Biochemist: The target is the RNA polymerase sigma70 factor from Streptomycetaceae: MLVRRHGPVLLRLAEQLLGSAAEAEDAVQEALVSAWRRLPEFRREAAFGSWMYRIVTNRCLNVLRARRPLTPLEAVAEPAAPESTASPERAAVTGAAVHALHEALSGLSPEQRACWVLREFHDLSYEDIAKTVGISQQAVRGRIFRARRALTEAMAAWR

The starting design is a 65-residue minibinder: LPNPYSPREEQPDLLVHFYVGLFKVAFENGGNRDYSPADIARAQRMAVRDSRRVIRLDAEYLASQ

Predicted structure:
């Protein structure tokens, strides 16, 4: 029941971090197994979401740290082409935008990417990001600042 | 390379937040990336708002160094 409520957002988080739907499904499944083993430690529904954010995020960080540099095509080669019946031009522009962002994210360090994604897509406070990633709030701020600069530079090359 | 659907200002930070906005809109639409003009306008408004927030937060971080 709790898993059904949080499952979609956890898959989005993992896909944003890993850039691959298949790897995201694997990471969430692994996190759910880990959460099930640790469920006796956890009884409060109000904290379940943040607990699962931590487990999923740390699994994704481990996946990213075990990677060596991916080719951008492999990370973005996900079939992201929308099924469009409206406008081929609009679909091409939005597909290029998604591709550009995925490429730029792949250039971030694992911690930079996690901090930025948690802040920008999931609206976690710096304090909650710090707890999730296991670093100080000041380190979170630095990671996000550097991530923004790197993403801005990468997207400027797209202009 | 101009993007006809992005904000008229082609600043790199606006482009980043526009693409983030498009991602958010797609998630709200169940993963559908066939954006309507209303979806694009919403992503543009998100980009302006988020860009202003980022400028303030970056200034605060630099001041704390």
């Amino acid at each position: 029941m709790l898993v059904r409520r949080h499952g979609p957002v956890l898959l989005r988080l993992a896909e944003q971090l890993l850039g691959s739907a298949a790897e995201a499904e694997d990471a969430v499944q692994e996190a759910l197994v880990s959460a099930w083993r640790r469920l006796p430690e956890f009884r409060r529904e109000a904290a379940f979401g943040s607990w699962m954010y931590r487990i999923v995020t740390n699994r994704c960080l481990n996946v990213l740290r075990a990677r060596r540099p991916l080719t951008p095509l492999e990370a973005v080669a996900e079939p992201a082409a929308p099924e469009s019946t409206a406008s081929p031009e609009r679909a091409a522009v939005t597909g290029a935008a998604v591709h550009a962002l995925h490429e730029a994210l792949s250039g971030l360090s694992p911690e930079q990417r996690a901090c930025w994604v948690l802040r920008e897509f999931h609206d976690l406070s710096y304090e909650d990001i710090a707890k999730t990633v296991g670093i100080s709030q000041q380190a979170v701020r630095g990671r996000i600042f550097r991530a923004r600069r790197a993403l801005t530079e990468a997207m400027a090359a797209w202009r | 390379l101009p993007n006809p659907y992005s904000p008229r200002e082609e600043q790199p930070d606006l482009l980043v937040h526009f693409y983030v906005g498009l991602f958010k809109v797609a998630f709200e639409n169940g993963g559908n990336r066939d954006y309507s003009p209303a979806d694009i306008a919403r992503a543009q408004r998100m980009a302006v708002r988020d860009s202003r927030r980022v400028i303030r937060l970056d200034a605060e971080y630099l001041a704390s160094q």

What does the site look like?

Structural biologist: It is mostly helical. The binder's first helix lies against a hydrophobic surface that includes the target's Ala97, Leu101, Trp116, Phe121 and Met155. Its second helix faces the target's Phe145 and the charged Arg119, Glu120 and Arg148. All structures and binding effects here are computed, not measured.

Biochemist: Each round is compared with the baseline, the best design so far. What does Y19L/Y35Q do?

Structural biologist: Tyr19, in the first helix, rests on the target's Ala97 and Met155. Loop residue Tyr35 touches the target's Thr94 and makes a backbone hydrogen bond to Arg90. The predicted loss is large, and no reliable pose emerges. Either replacement could be responsible, and the starting design remains the baseline.

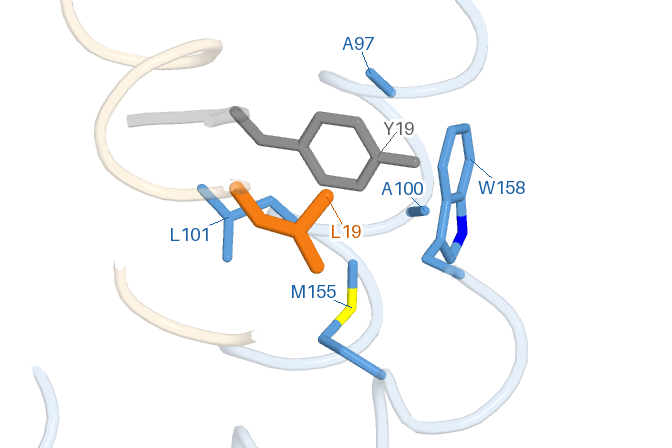
Y19L near the target's Ala97, Leu101 and Met155, with the old side chain gray, the new one orange and target residues blue. Dashes in these pictures mark polar contacts in a single prediction; the text goes by what most predictions agree on, which may be fewer bonds.

Biochemist: What about K24Y/R53E?

Structural biologist: Lys24, in the first helix, touches the target's Phe121 and hydrogen-bonds to the Glu120 backbone. Arg53, in the second, forms a salt bridge with that glutamate but sits near the target's Arg119 and Arg148. The pair is expected to hurt badly, leaving the binder's placement uncertain. Charge reversal beside Glu120 may contribute, though this round cannot isolate it.

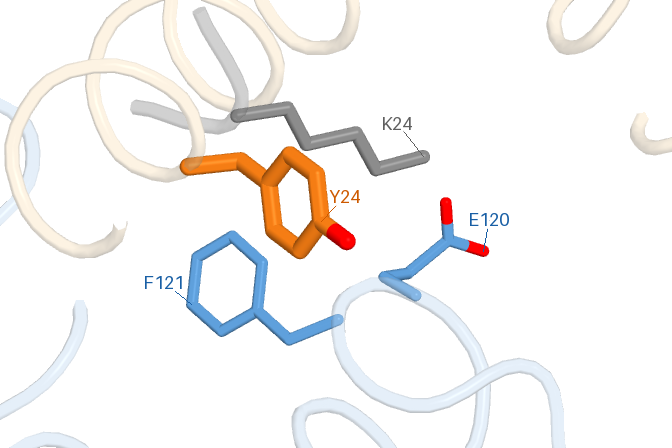
K24Y beside the target's Glu120 and Phe121.

Biochemist: And D58V?

Structural biologist: Asp58, in the second helix, contacts the target's Phe145 and forms a salt bridge with Arg148. The predicted effect is strongly negative, with no dependable pose. Valine cannot pair with arginine, so the salt bridge is probably an important anchor.

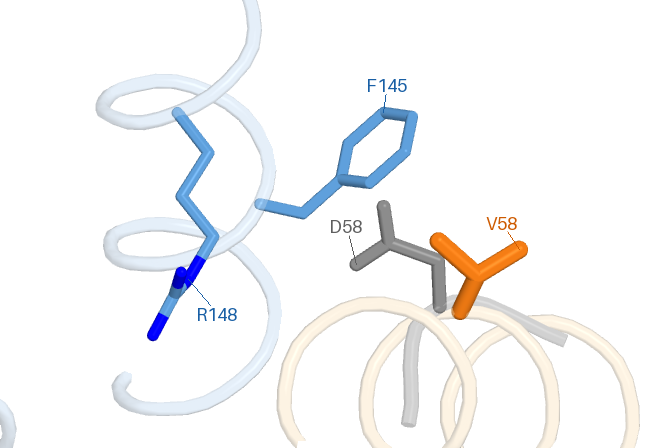
D58V with the target's Phe145 and Arg148.

Biochemist: How does E10Q/Y19A fare?

Structural biologist: In the first helix, Glu10 only grazes the target's Arg159, while Tyr19 meets Ala97 and Met155. This is predicted to boost binding and becomes the baseline. Gln10 has no lasting contact, but Ala19 sits against the target's Ala97 and Leu101. The binder's Phe18, Leu22 and Pro37 gain contacts, while Tyr5 and Phe27 lose some. A small residue at 19 may let the helix settle closer, although the credit could be shared.

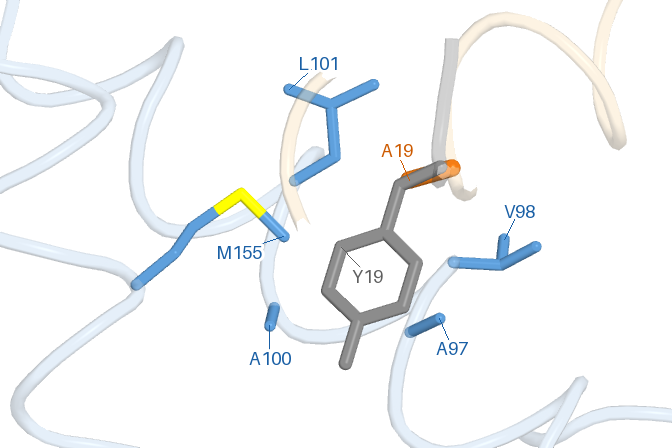
Y19A among the target's Ala97, Leu101 and Met155.

Biochemist: What happens with S36T/Y61S?

Structural biologist: Loop residue Ser36 brushes the target's Arg90. Tyr61, in the second helix, lies across the target's Arg141, Gly142 and Phe145. The pair is predicted to diminish binding sharply, and no convincing pose remains. Serine cannot cover the surface a ring does, which seems the likelier cause.

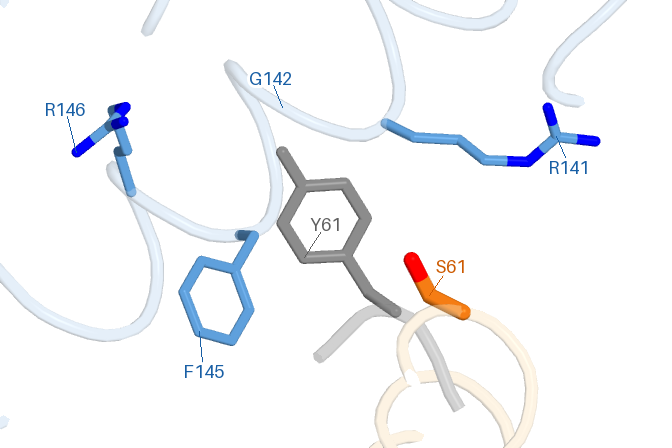
Y61S facing the target's Arg141, Gly142 and Phe145.

Biochemist: And A19F/F23W?

Structural biologist: Ala19 touches the target's Ala97 and Leu101. Phe23, a turn along, meets the target's Val98, Leu101, His102 and Phe121. The result is a predicted loss. Phe19 reaches the target's Met155 in place of Leu101, and Trp23 trades Val98 for Leu105, while the binder's Val16, Phe18 and Tyr35 lose contacts. The combined bulk may prop the helix away.

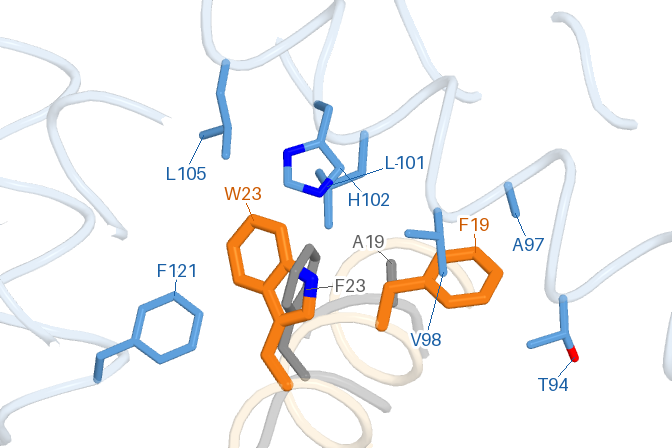
A19F/F23W near the target's Ala97, Leu101, Leu105 and Phe121.

Biochemist: What does Y61D do?

Structural biologist: It removes the ring from the target's Arg141, Gly142 and Phe145, and is expected to hurt. The pose shifts, with Asp61 forming a salt bridge to the target's Arg119 and contacting Ser125 and Tyr126. Other polar contacts appear, but the binder's Lys24 loses its hydrogen bond. These new interactions apparently cannot make up for the aromatic packing.

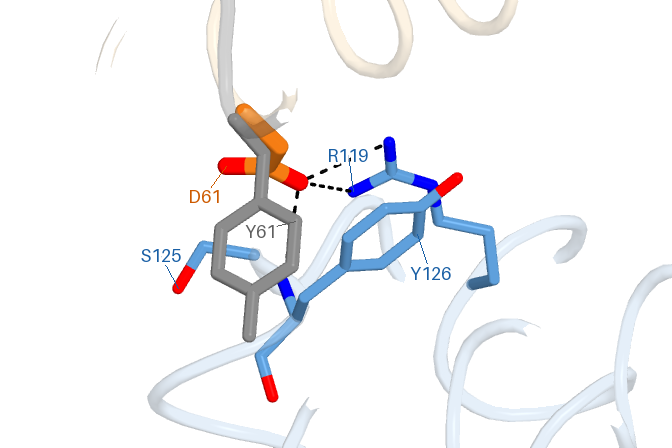
Y61D with the target's Arg119, Ser125 and Tyr126, the old binder laid onto the new pose.

Biochemist: How about I40D/V54E?

Structural biologist: Both are in the second helix, Ile40 against the target's Arg90 and Thr94, and Val54 against its Arg148. The pair is predicted to be deleterious. Asp40 forms a salt bridge with Arg90 but leaves Thr94, and Glu54 still touches Arg148 while approaching the target's Glu120. Lost packing and repulsion may outweigh the new bridge.

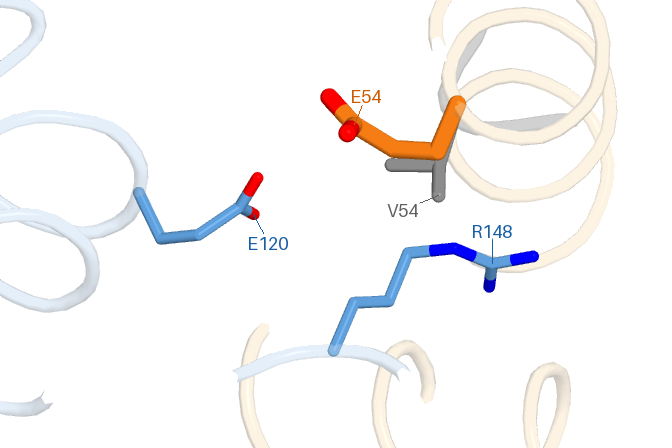
V54E with the target's Glu120 and Arg148.

Biochemist: And L15I/F18D?

Structural biologist: In the first helix, Leu15 leans on the target's Met155 and Phe18 on its Ala97. The predicted effect is negative. Ile15 keeps Met155 and adds the target's Arg159, whereas Asp18 finds no stable partner. A carboxylate probably suits that nonpolar spot poorly, though both replacements may matter.

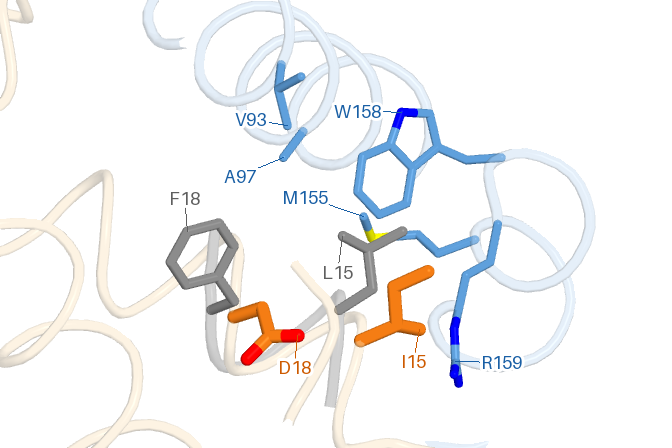
L15I/F18D near the target's Ala97, Met155 and Arg159.

Biochemist: What about L15A alone?

Structural biologist: This shortens the leucine touching the target's Met155. It is predicted to be roughly neutral, so the baseline stands. Ala15 contacts the target's Trp158 instead, suggesting that this position does not need a long side chain.

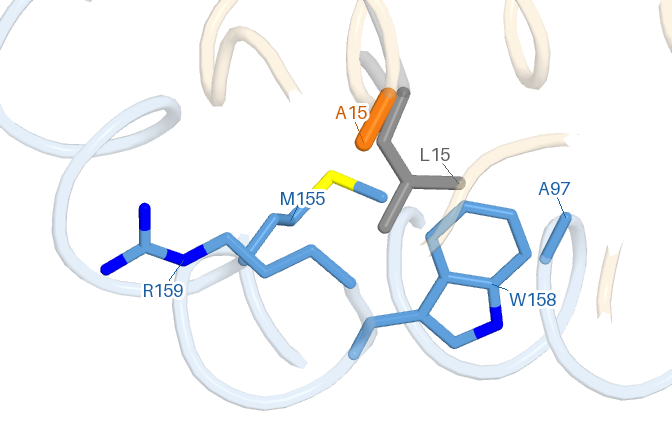
L15A beside the target's Met155 and Trp158.

Biochemist: How does P7Q/D58V compare?

Structural biologist: Pro7, early in the first helix, scarcely reaches the target's Arg159, while Asp58 engages its Phe145 and Arg148. There is a large predicted loss and no trustworthy pose. That matches D58V alone, so the missing salt bridge could well account for it.

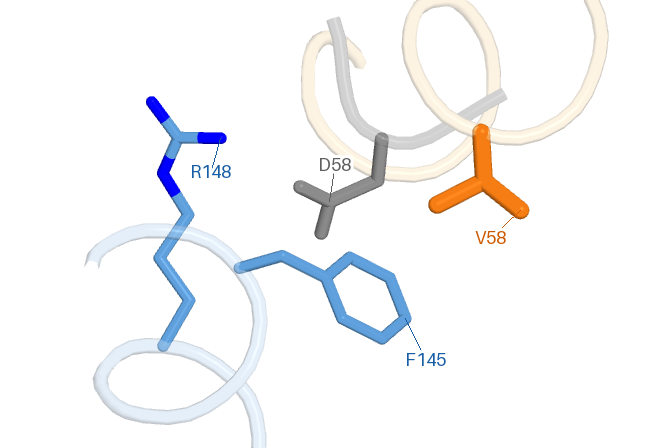
D58V with the target's Phe145 and Arg148, the variant laid onto the earlier design's pose.

Biochemist: And F18I?

Structural biologist: Phe18 covers the target's Ala97. Isoleucine is predicted to diminish binding. It makes no persistent contact, and the binder's Val16, Tyr35 and Pro37 lose interactions too. Hydrophobicity alone seems insufficient here; the ring's reach or shape probably matters.

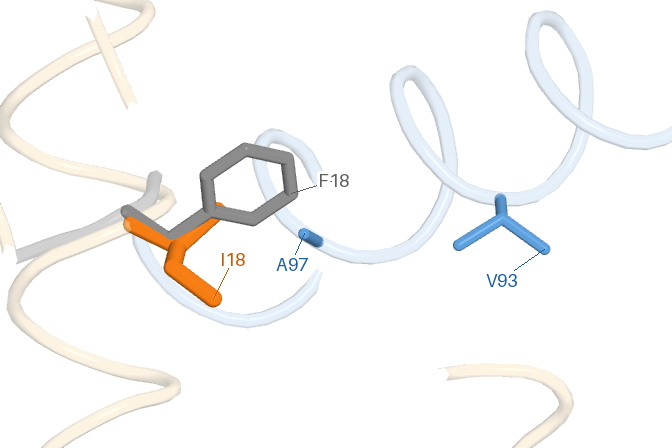
F18I near the target's Val93 and Ala97.

Biochemist: What comes of L62Y?

Structural biologist: Leu62, late in the second helix, rests against the target's Phe145. The replacement is expected to hurt. Tyr62 keeps that contact, and the binder's Asp34 gains one with the target's Ser84, so the contacts do not explain the result.

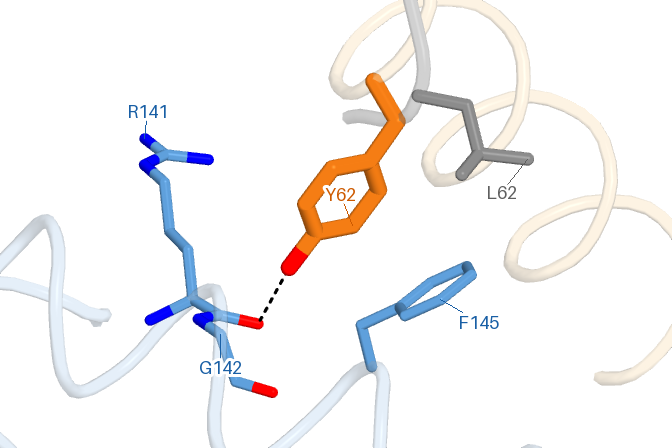
L62Y beside the target's Arg141, Gly142 and Phe145.

Biochemist: And E9F/K24Y?

Structural biologist: Glu9, in the first helix, has no regular partner, while Lys24 meets the target's Glu120 backbone and Phe121. The predicted effect is negative. Phe9 stays unengaged, and Tyr24 keeps the lysine's contacts, adding a hydrogen bond to the Phe121 backbone. Nothing in those contacts accounts for the loss. A pose survives, hinting that R53E contributes to the larger K24Y/R53E loss, although the baselines differ.

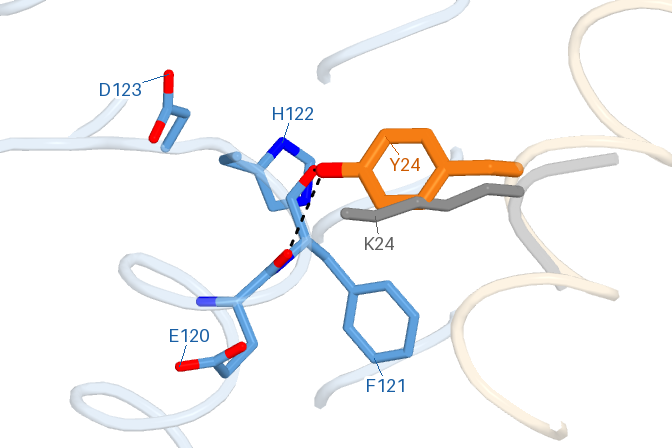
K24Y with the target's Glu120, Phe121 and Asp123.

Biochemist: What does L57E do?

Structural biologist: Leu57, in the second helix, only skims the target's Tyr126 and Arg148. Glutamate brings a predicted gain and joins the baseline. It forms salt bridges with the target's Arg119 and Arg148 and hydrogen-bonds to Tyr126. Those interactions probably outweigh repulsion from the target's nearby Glu120.

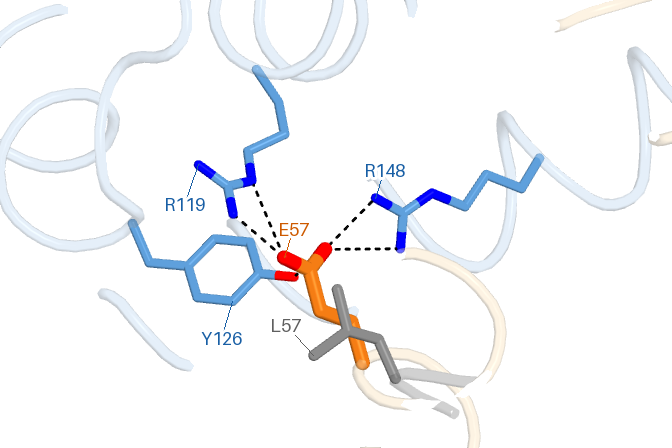
L57E among the target's Arg119, Tyr126 and Arg148.

Biochemist: How about D13L/F23E?

Structural biologist: Asp13, in the first helix, lightly touches the target's Thr152, and Phe23 sits against its Val98, Leu101, His102 and Phe121. The pair is predicted to be beneficial and is carried forward. Leu13 remains marginal, and Glu23 keeps only Val98 and Phe121. However, the binder's Pro4, Tyr5 and Glu9 now engage the target's Arg149, Glu9 through a salt bridge. The benefit may therefore be indirect, and neither replacement can be credited alone.

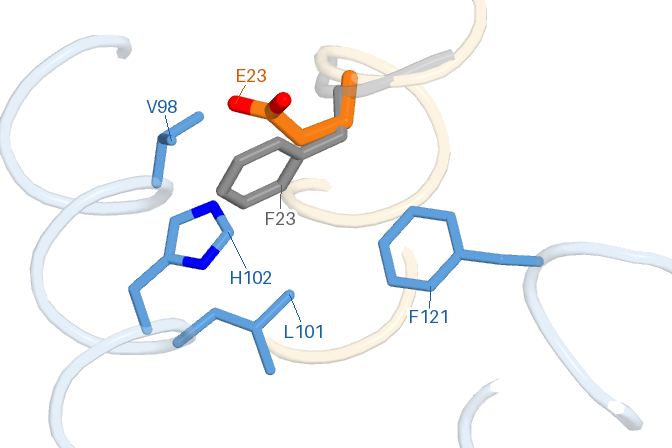
F23E near the target's Val98, Leu101, His102 and Phe121.

Biochemist: And P12A/E57W?

Structural biologist: Pro12, in the first helix, touches the target's Thr152, Met155 and Ala156, while Glu57 links its Arg119, Tyr126 and Arg148. Little change is predicted, and the baseline stays. Ala12 keeps the proline's contacts. Trp57 gives up the salt bridges but lies against Tyr126, and the binder's Leu13 reaches Arg148. Packing and reduced repulsion may offset the lost charge pairing.

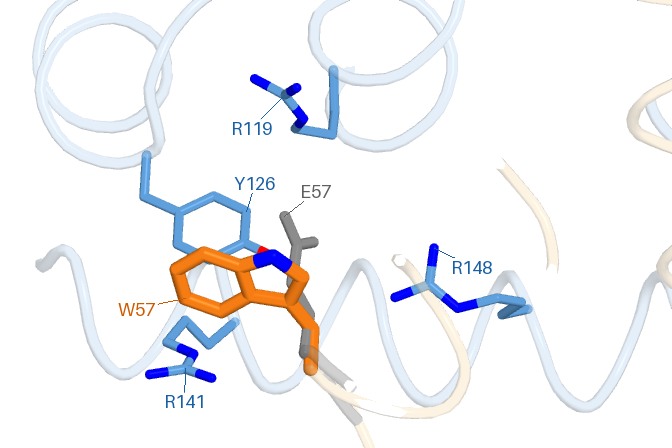
E57W with the target's Arg119, Tyr126 and Arg148.

Biochemist: Which design ranks best overall?

Structural biologist: The one carrying E10Q/D13L/Y19A/F23E/L57E, a large predicted gain over the start: LPNPYSPREQQPLLLVHFAVGLEKVAFENGGNRDYSPADIARAQRMAVRDSRRVIREDAEYLASQ

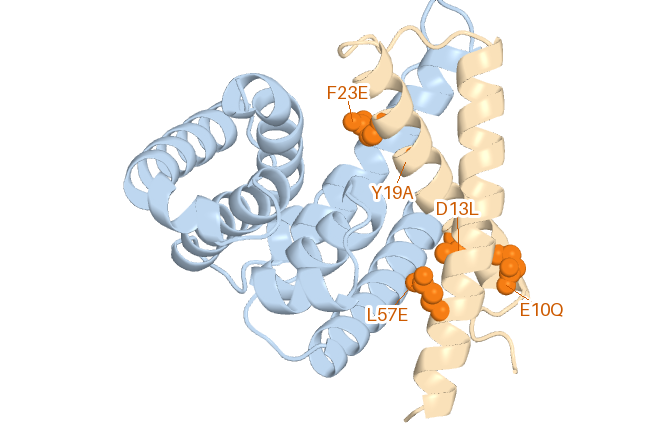
The final complex, with the target pale blue, the binder pale orange and side chains that differ from the start as orange spheres.

Biochemist: So what does this target want from a binder?

Structural biologist: The predictions favor a first helix fitted closely to the target's hydrophobic surface through the binder's Pro12, Val16, Val20 and Leu22. They prefer phenylalanine at 18 and, judging from paired replacements, alanine at 19 and lysine at 24. Position 15 tolerates alanine, and 23 need not be aromatic, at least alongside Leu13.

On the second helix, they favor Asp58 paired with the target's Arg148, and Tyr61 and Leu62 against its Phe145. Glutamate at 57 suits the neighboring target arginines, though tryptophan does about as well alongside P12A.

They disfavor losing the acid at 58 or the ring at 61, and enlarging 19 and 23 together. Acids also need careful placement: the designs with one at 53 or 54, near the target's Glu120, are predicted to bind worse, though each carries another replacement.